User: The target is UPF0235 protein D6678_06625 from a Zetaproteobacteria bacterium, or possibly one domain of it, and the binder is a nanobody.

Target sequence: MVALSEGKDGVYVHVHAQPGARRVAVCGVHGDAIKVSIREAAEGGKANAAIIRLFSELLDVPKRDIDLVSGKGSRRKRLFIRGESRMLVPALMRMVDEA

Starting nanobody: QVQLVESGGGLVQAGGSLRLSCAASGRTISDYTVGWFRQAPGKEREIVGAIASKSDSAYYADSVRGRVTISRDYAQNTVYLQMNSLKPEDTAVYYCAAVPKGSIRVSRRGGLDFYWGQGTQVTVSS

The predicted pose of the binder on its target:
Amino acid sequence: MVALSEGKDGVYVHVHAQPGARRVAVCGVHGDAIKVSIREAAEGGKANAAIIRLFSELLDVPKRDIDLVSGKGSRRKRLFIRGESRMLVPALMRMVDEA
Amino acid sequence: QVQLVESGGGLVQAGGSLRLSCAASGRTISDYTVGWFRQAPGKEREIVGAIASKSDSAYYADSVRGRVTISRDYAQNTVYLQMNSLKPEDTAVYYCAAVPKGSIRVSRRGGLDFYWGQGTQVTVSS
């Protein structure tokens, strides 16, 4: 099961990122992380921005409300998504189920 | 559209147990991620836990972890919330909700687009 944890005014979630892929999509789970693919081949900022953009679009949450709190240079990243956990938790669970 | 009705609430002594039911009609409940929520007097509605549509994997809020279990009964088209070791602070109206398929707005000011039941009262006396 994807590990979700409550924070102040938001939810933390781990992401396993596969940069350089042909499609931008949620691909299921990798351990306790949401597995995602992104097209960005370049290391660092571009890949991180693409992940934020993906979650912003899928959750209909402004990009400014999504922080990359760890893992900037790693495939295993941690996001903090601002909002009500009563909305975010079920939305993230459904997102994985629909992958 | 799915319609949900909660039942099983009531008055219980601290340390006791209670099982809430979320019965669905109109649609098959197992096709949905289903959440359990509660709202105590003077407080905001909060998530208690949720169960995934495909895997039956569940999430539990920190305040209830280890004391509650969410399960499905496919034959009865029902989701359950089993609550054990109840405390007075668990006193609330409990709601179940099904997460809509398709787009969801989760912004801080967005409406709640979930399919909600009417709620069932749980009162835990000390």
């Amino acid at each position: 099961m994807v590990a979700l944890s409550e924070g102040k005014d938001g939810v933390y979630v781990h992401v396993h990122a596969q940069p350089g892929a042909r499609r931008v999509a949620v691909c299921g789970v990798h351990g306790d992380a949401i597995k995602v693919s992104i097209r960005e081949a370049a290391e660092g900022g571009k890949a991180n921005a693409a992940i934020i953009r993906l979650f912003s679009e899928l959750l209909d949450v402004p990009k400014r409300d999504i922080d990359l709190v760890s893992g900037k240079g790693s495939r295993r990243k941690r996001l903090f998504i601002r909002g009500e956990s009563r909305m975010l938790v079920p939305a993230l669970m459904r997102m994985v189920d629909e992958a | 559209q799915v319609q949900l009705v909660e039942s099983g609430g009531g008055l219980v002594q601290a340390g006791g147990s209670l099982r809430l039911s979320c019965a669905a009609s109109g649609r098959t409940i197992s096709d949905y991620t289903v959440g359990w929520f509660r709202q105590a007097p003077g407080k905001e509605r909060e998530i208690v836990g949720a169960i995934a549509s495909k895997s039956d994997s569940a999430y539990y809020a920190d305040s209830v972890r280890g004391r509650v279990t969410i399960s499905r009964d496919y034959a009865q088209n029902t989701v359950y919330l089993q609550m054990n070791s109840l405390k007075p602070e668990d006193t609330a109206v409990y709601y179940c909700a099904a997460v809509p398929k398709g787009s969801i707005r989760v912004s801080r000011r967005g409406g709640l687009d979930f399919y909600w039941g009417q709620g069932t009262q749980v009162t835990v006396s000390s």

Where is the site?

Advisor: It centres on the target's helical stretch from Ser85 to Glu98, beside the strand carrying Leu4 and Glu6. Val89, Pro90 and Met93 offer nonpolar surface, while Arg94 and Asp97 offer hydrogen bonds. Numbering is sequential along each chain, not an antibody scheme. All structures and outcomes here come from a structural model, so they are plausible but unverified by measurement.

User: What does Thr33→Met + Ser57→Leu + Tyr59→Leu do to the nanobody?

Advisor: This mutant is predicted to be severely damaging. In CDR1, Met33 trades a hydrogen bond to target Asp97 for packing. In CDR2, Leu57 reaches target Met93 and Val96, but Leu59 loses tyrosine's contact with target Val89 and its bond to Glu6. The added nonpolar contacts may not repay those losses.

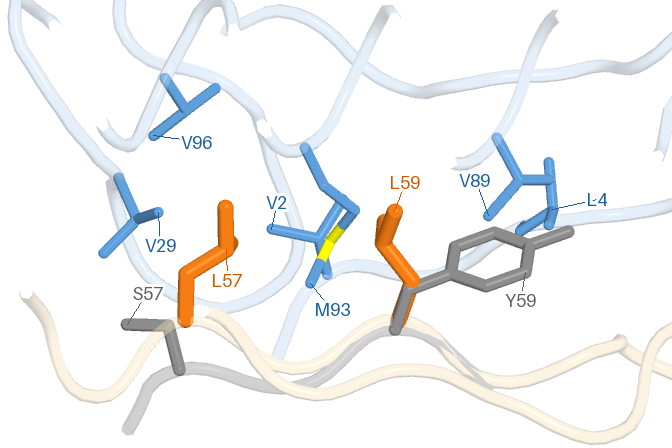
Tyr59→Leu and Ser57→Leu near target Leu4, Val89 and Met93, with the old binder laid onto the new pose, old side chains gray, new ones orange and target residues blue. Dashes in these pictures mark polar contacts in a single prediction; only those that persist from model to model count as bonds in the text.

User: And Ser57→Thr + Tyr59→Asn + Phe114→Val?

Advisor: It is predicted to be very damaging, and no reliable complex emerges. Two aromatic rings go: Tyr59, which covers target Leu4, Val89 and Met93, and CDR3's Phe114, which covers target Met87 and Pro90. Smaller replacements probably cannot span those surfaces.

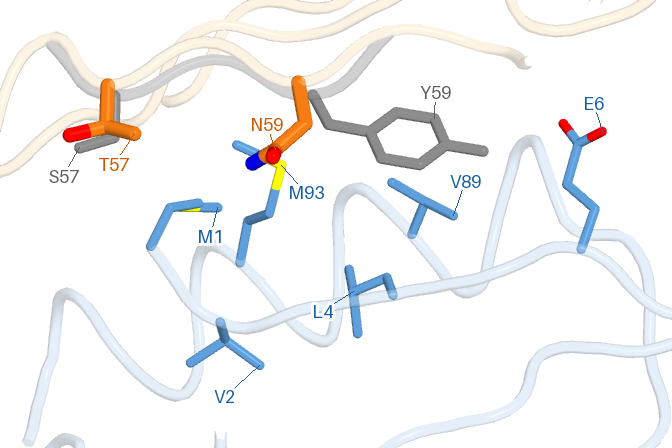
Tyr59→Asn and Ser57→Thr, laid onto the parent's pose, near target Leu4, Glu6 and Val89.

User: How about Pro100→Gln + Leu112→Arg + Phe114→Ser, all in CDR3?

Advisor: These changes are predicted to be highly damaging. Position 100 loses its backbone hydrogen bond to target Arg94, and neither Arg112 nor Ser114 holds the target steadily. Polar groups seem poor substitutes against nonpolar target Met87 and Pro90.

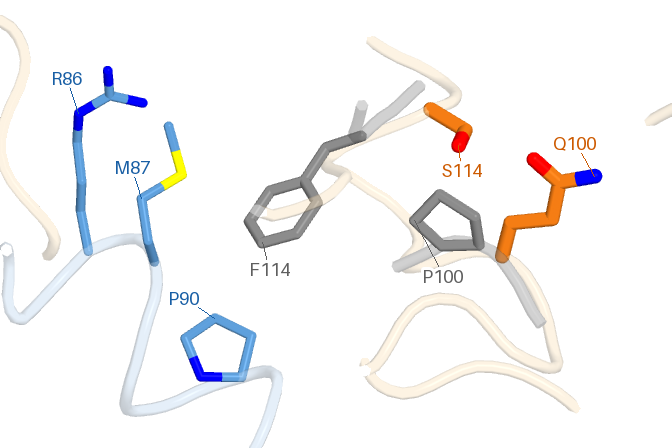
Phe114→Ser and Pro100→Gln with target Arg86, Met87 and Pro90.

User: What about Ile51→Tyr + Ser55→Gln + Ser107→Leu?

Advisor: The mutant is predicted to be damaging. Position 51 stays peripheral, while Gln55 gains contact with target Val29 and Val96, and Leu107 with target Leu59. However, the nanobody shifts and its Gly102 loses a backbone bond to target Arg94, which may outweigh the new packing.

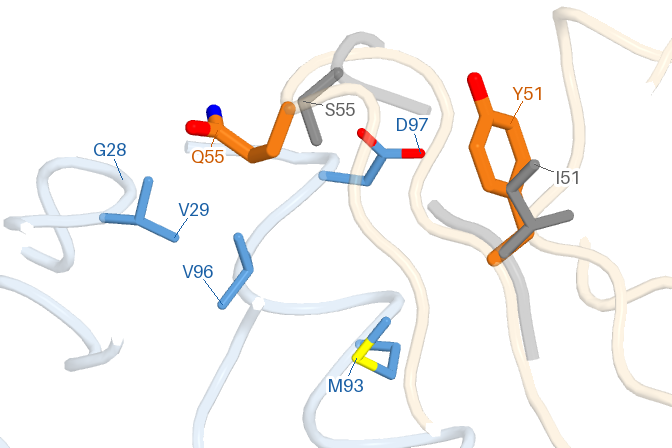
Ser55→Gln and Ile51→Tyr near target Val29, Met93 and Val96, with the old binder laid onto the new pose.

User: What happens with Thr33→Tyr + Ala58→Tyr?

Advisor: Together they are predicted to be severely damaging, leaving no dependable placement. Thr33 lies close enough to bond to target Asp97, so a large ring may crowd the helix. Ala58 only grazes target Met1, and its replacement's share is unclear.

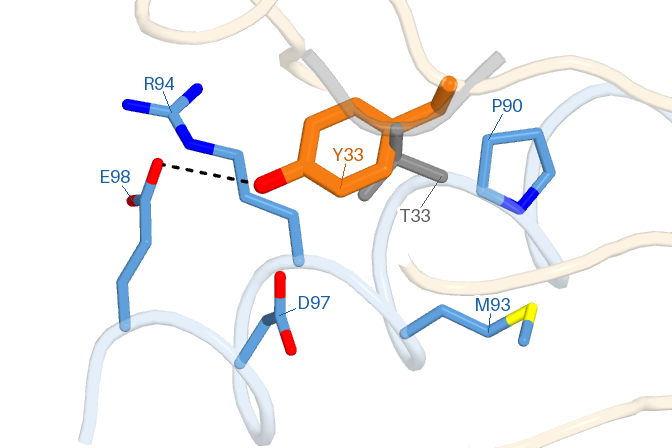
Thr33→Tyr with target Pro90, Met93, Arg94 and Asp97.

User: And Thr33→Pro + Ser53→Gly?

Advisor: This pair is predicted to be advantageous and becomes the parent sequence. Both hydroxyl bonds to target Asp97 disappear, but Gly53 keeps its backbone bond and binder Lys54 adds another. Pro33 rests against target Met93, Arg94 and Asp97. Compact residues may let the loops settle onto the helix, though neither change earns the credit alone.

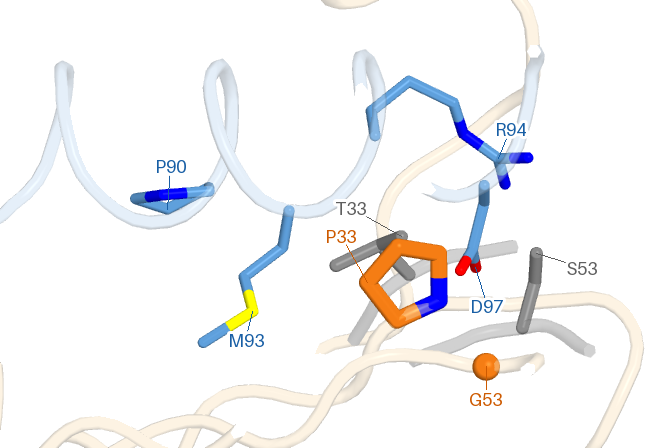
Thr33→Pro and Ser53→Gly with target Met93, Arg94 and Asp97.

User: From that parent, what does Tyr59→Asn + Lys101→Asp + Ser107→Gly do?

Advisor: It is predicted to be very damaging, with no trustworthy arrangement. The changes remove the ring covering target Leu4, Ser5, Glu6 and Val89, and the hydroxyl bonded to target Asp60. Asp101 could also repel nearby target Glu98.

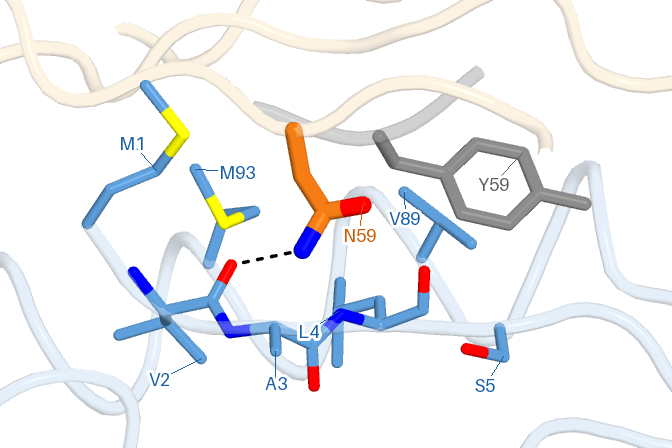
Tyr59→Asn with target Leu4, Ser5, Val89 and Met93.

User: How does Tyr32→Phe + Ile51→Val + Phe114→Ser fare?

Advisor: The combination is predicted to be highly damaging. Positions 32 and 51 make only glancing contact before and after, whereas Ser114 gives up phenylalanine's hold on target Pro90. That ring is the likeliest loss, although binder Arg105's salt bridge to target Asp60 also breaks.

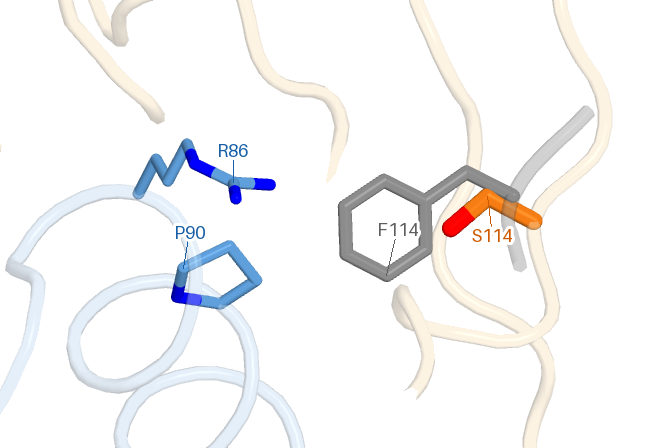
Phe114→Ser with target Arg86 and Pro90.

User: What about Pro33→Thr + Ser107→Thr + Gly111→Arg?

Advisor: This is predicted to be damaging. Thr33 regains its bond to target Asp97 but sacrifices proline's broader packing. Thr107 drops the bond to target Asp60, and Arg111 merely brushes target Met87. Packing may matter more at position 33 than that hydrogen bond.

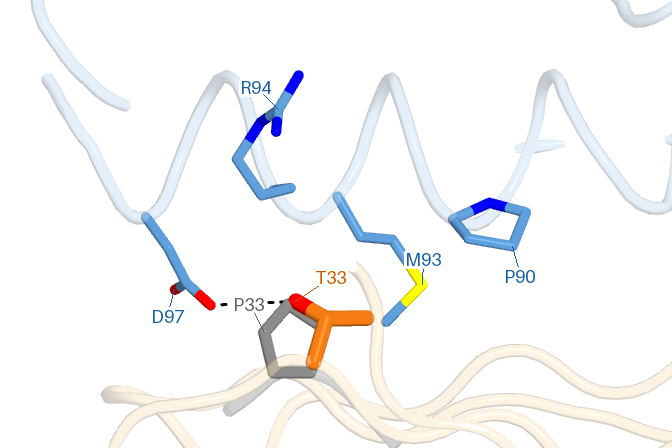
Pro33→Thr with target Met93, Arg94 and Asp97.

User: And Pro33→Tyr + Ser107→Gly?

Advisor: These two are predicted to be severely damaging, and the complex cannot be placed reliably. Gly107 lacks the hydroxyl that reaches target Asp60. Both mutants with Tyr33 lose a dependable pose, suggesting little room over target Met93 and Arg94.

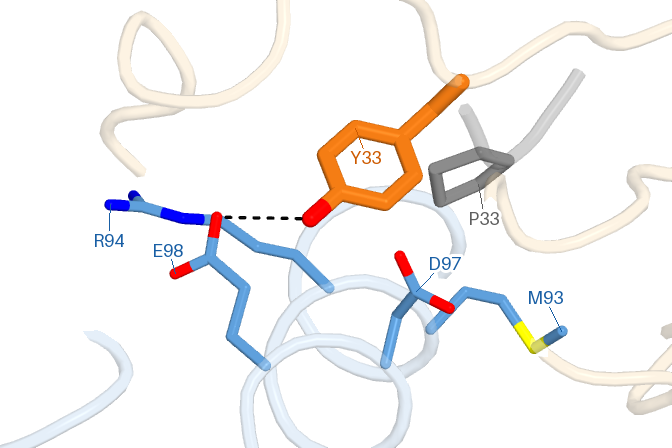
Pro33→Tyr with target Met93, Arg94, Asp97 and Glu98.

User: What comes of Tyr32→Gln + Pro100→Asp?

Advisor: The pair is predicted to be damaging. Gln32 loses tyrosine's faint contact with the helix, while Asp100 keeps the backbone bond to target Arg94 without adding a salt bridge. Binder Gly102 loses its bond to target Glu98, so the acid may unsettle the loop.

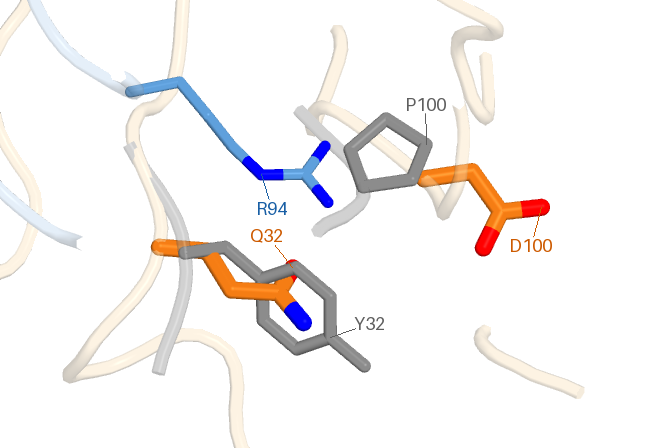
Pro100→Asp and Tyr32→Gln with target Arg94.

User: How about Val99→Tyr + Phe114→Tyr?

Advisor: This mutant is predicted to be very damaging. Tyr99 still meets target Pro90 but loses the backbone bond to Arg94. Tyr114 and the nanobody's framework Ile47 both leave that proline. Extra bulk and hydroxyls probably fit poorly in this nonpolar cluster.

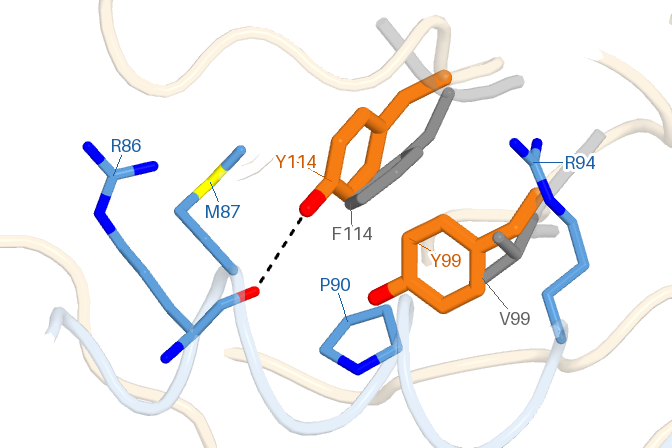
Val99→Tyr and Phe114→Tyr with target Met87, Pro90 and Arg94.

User: And Ala52→Ile + Tyr59→His + Pro100→Tyr?

Advisor: The three are predicted to be highly damaging. Ile52 gains contact with target Met93, and His59 retains target Leu4 and Val89 while bonding to Glu6. Yet Tyr100 loses the backbone bond to target Arg94, and binder Asp62 loses its own to target Glu6. Those losses may dominate.

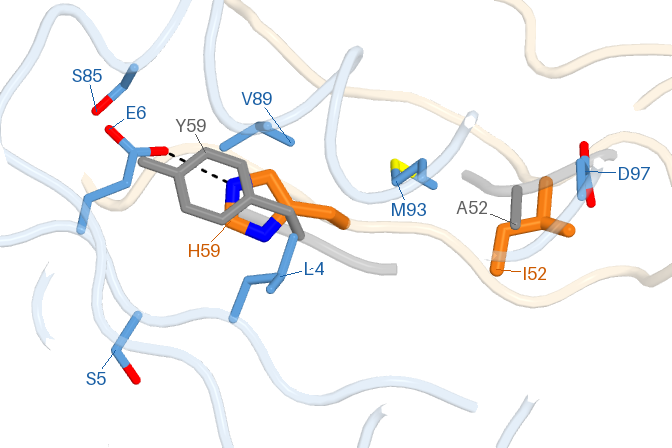
Tyr59→His and Ala52→Ile with target Leu4, Glu6, Val89 and Met93.

User: What does Ile104→His + Val106→Ser do?

Advisor: It is predicted to be tolerated, about level with the parent sequence, which stays. His104 keeps much of isoleucine's packing and bonds to target Glu98. Ser106 lets go of target Leu59 and Val61, but binder Ser107 picks up a bond to that leucine's backbone. This part of CDR3 seems adaptable.

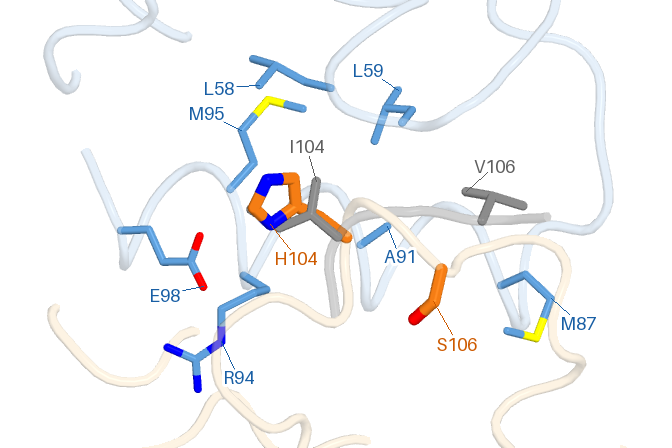
Ile104→His and Val106→Ser with target Leu58, Leu59, Arg94 and Glu98.

User: What about Gly53→Ile + Ser57→Gly?

Advisor: These are predicted to be damaging. Ile53 keeps the backbone bond to target Asp97 and leans on it, while binder Pro33 loses that contact, perhaps through crowding. Gly57 gives up serine's packing and hydrogen bond with target Val2.

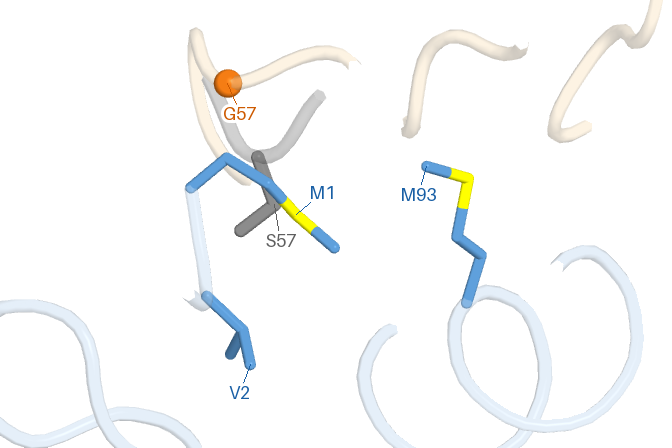
Ser57→Gly with target Met1, Val2 and Met93.

User: And Pro33→Gln + Ala58→Tyr?

Advisor: The mutant is predicted to be severely damaging despite new hydrogen bonds. Gln33 bonds to target Pro90's backbone, and Tyr58 pairs its backbone with target Val2 and Leu4. Proline's contacts with target Arg94 and Asp97 vanish, but the contacts don't fully explain so large a drop.

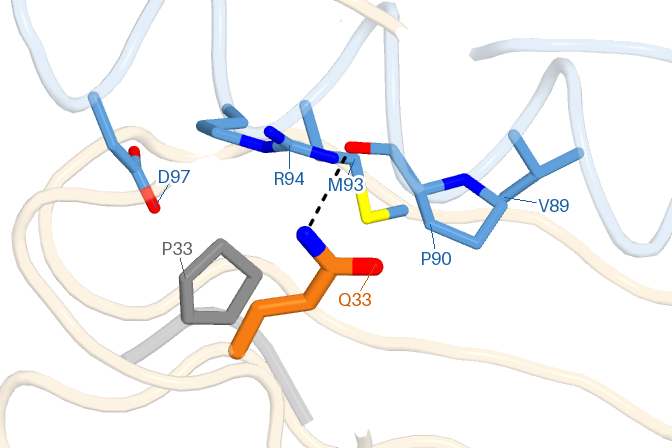
Pro33→Gln with target Pro90, Met93, Arg94 and Asp97.

User: How does Thr28→Ser + Pro100→Gly fare?

Advisor: It is predicted to be advantageous and is carried forward as the parent sequence. CDR1 position 28 stays clear of the target. Gly100 preserves the backbone bond to target Arg94, and binder Ile104 gains contact with target Ala91. Glycine may let CDR3 relax, but the contacts change too little to say.

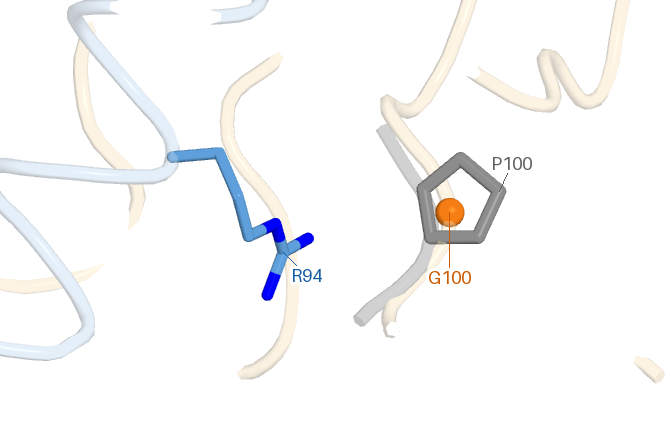
Pro100→Gly with target Arg94.

User: What about Gly53→Leu + Asp56→Gln?

Advisor: This pair is predicted to be very damaging. Gln56 largely leaves target Met1. Leu53 presses on target Asp97, keeping the backbone bond, while binder Pro33 loses both that aspartate and target Met93. As with isoleucine, bulk at position 53 appears to displace the proline.

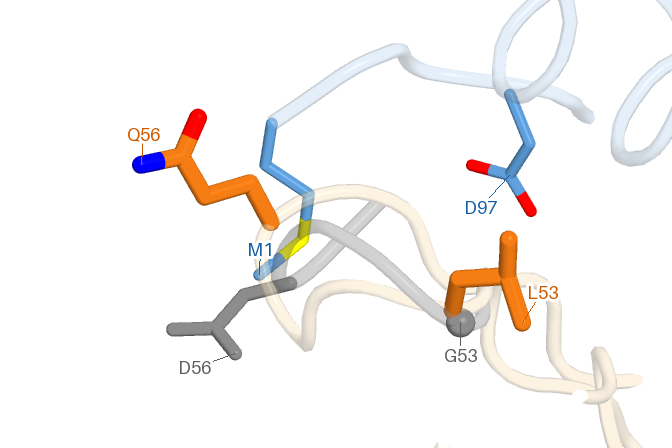
Gly53→Leu and Asp56→Gln with target Met1 and Asp97.

User: And Ser57→Leu + Val99→Ile + Arg108→Pro?

Advisor: These changes are predicted to be advantageous, giving a new parent sequence. Leu57 exchanges a bond to target Val2 for a nonpolar patch of Leu4, Met93 and Val96. Ile99 keeps target Pro90 but leaves Arg94, and Pro108 touches target Asp60 where arginine had no steady partner. Leu57 also appears in the first mutant, so that setback more likely reflects its companions, Met33 and Leu59.

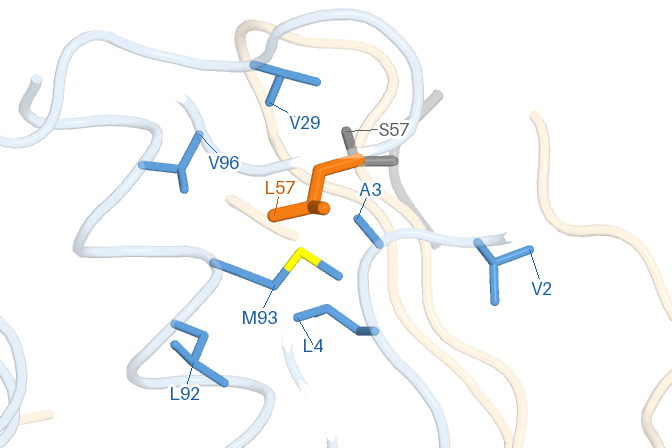
Ser57→Leu with target Leu4, Met93 and Val96.

User: Which design is best overall?

Advisor: That last mutant, which is predicted to be far better than the start, with a confidently modelled interface. It carries Thr28→Ser + Thr33→Pro + Ser53→Gly + Ser57→Leu + Val99→Ile + Pro100→Gly + Arg108→Pro.

Final nanobody: QVQLVESGGGLVQAGGSLRLSCAASGRSISDYPVGWFRQAPGKEREIVGAIAGKSDLAYYADSVRGRVTISRDYAQNTVYLQMNSLKPEDTAVYYCAAIGKGSIRVSPRGGLDFYWGQGTQVTVSS

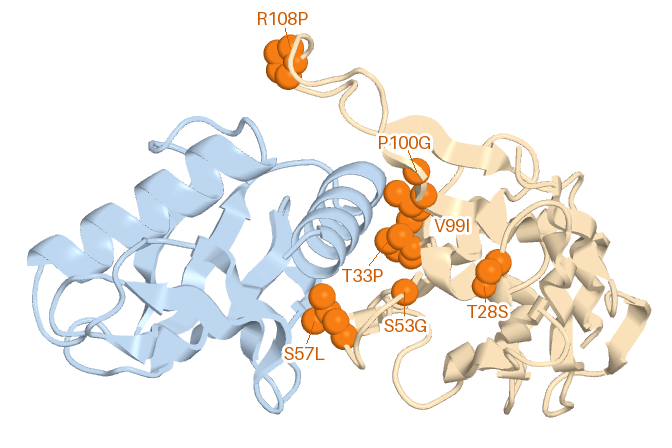
The whole final complex, with the target pale blue, the binder pale orange and side chains that differ from the start as orange spheres.

User: What does this target want from a binder?

Advisor: The predictions favor close, mostly nonpolar coverage of its helix. Binder Tyr59 spans target Leu4, Glu6 and Val89, with Leu57 alongside over target Met93 and Val96. Binder Phe114, Leu112 and Ile99 gather around target Pro90, while framework Phe37 and Ile47 cover target Arg86. Near target Arg94 and Asp97, the predictions favor compact binder residues: proline at 33 and glycine at 53 and 100, with backbone hydrogen bonds from 53 and 54 holding the aspartate.

They argue against replacing binder Tyr59 or Phe114, and against bulky side chains at 33, 53 or 100 or an aromatic ring at 99. Every mutant changes several residues at once, so these preferences are inferred from recurring patterns.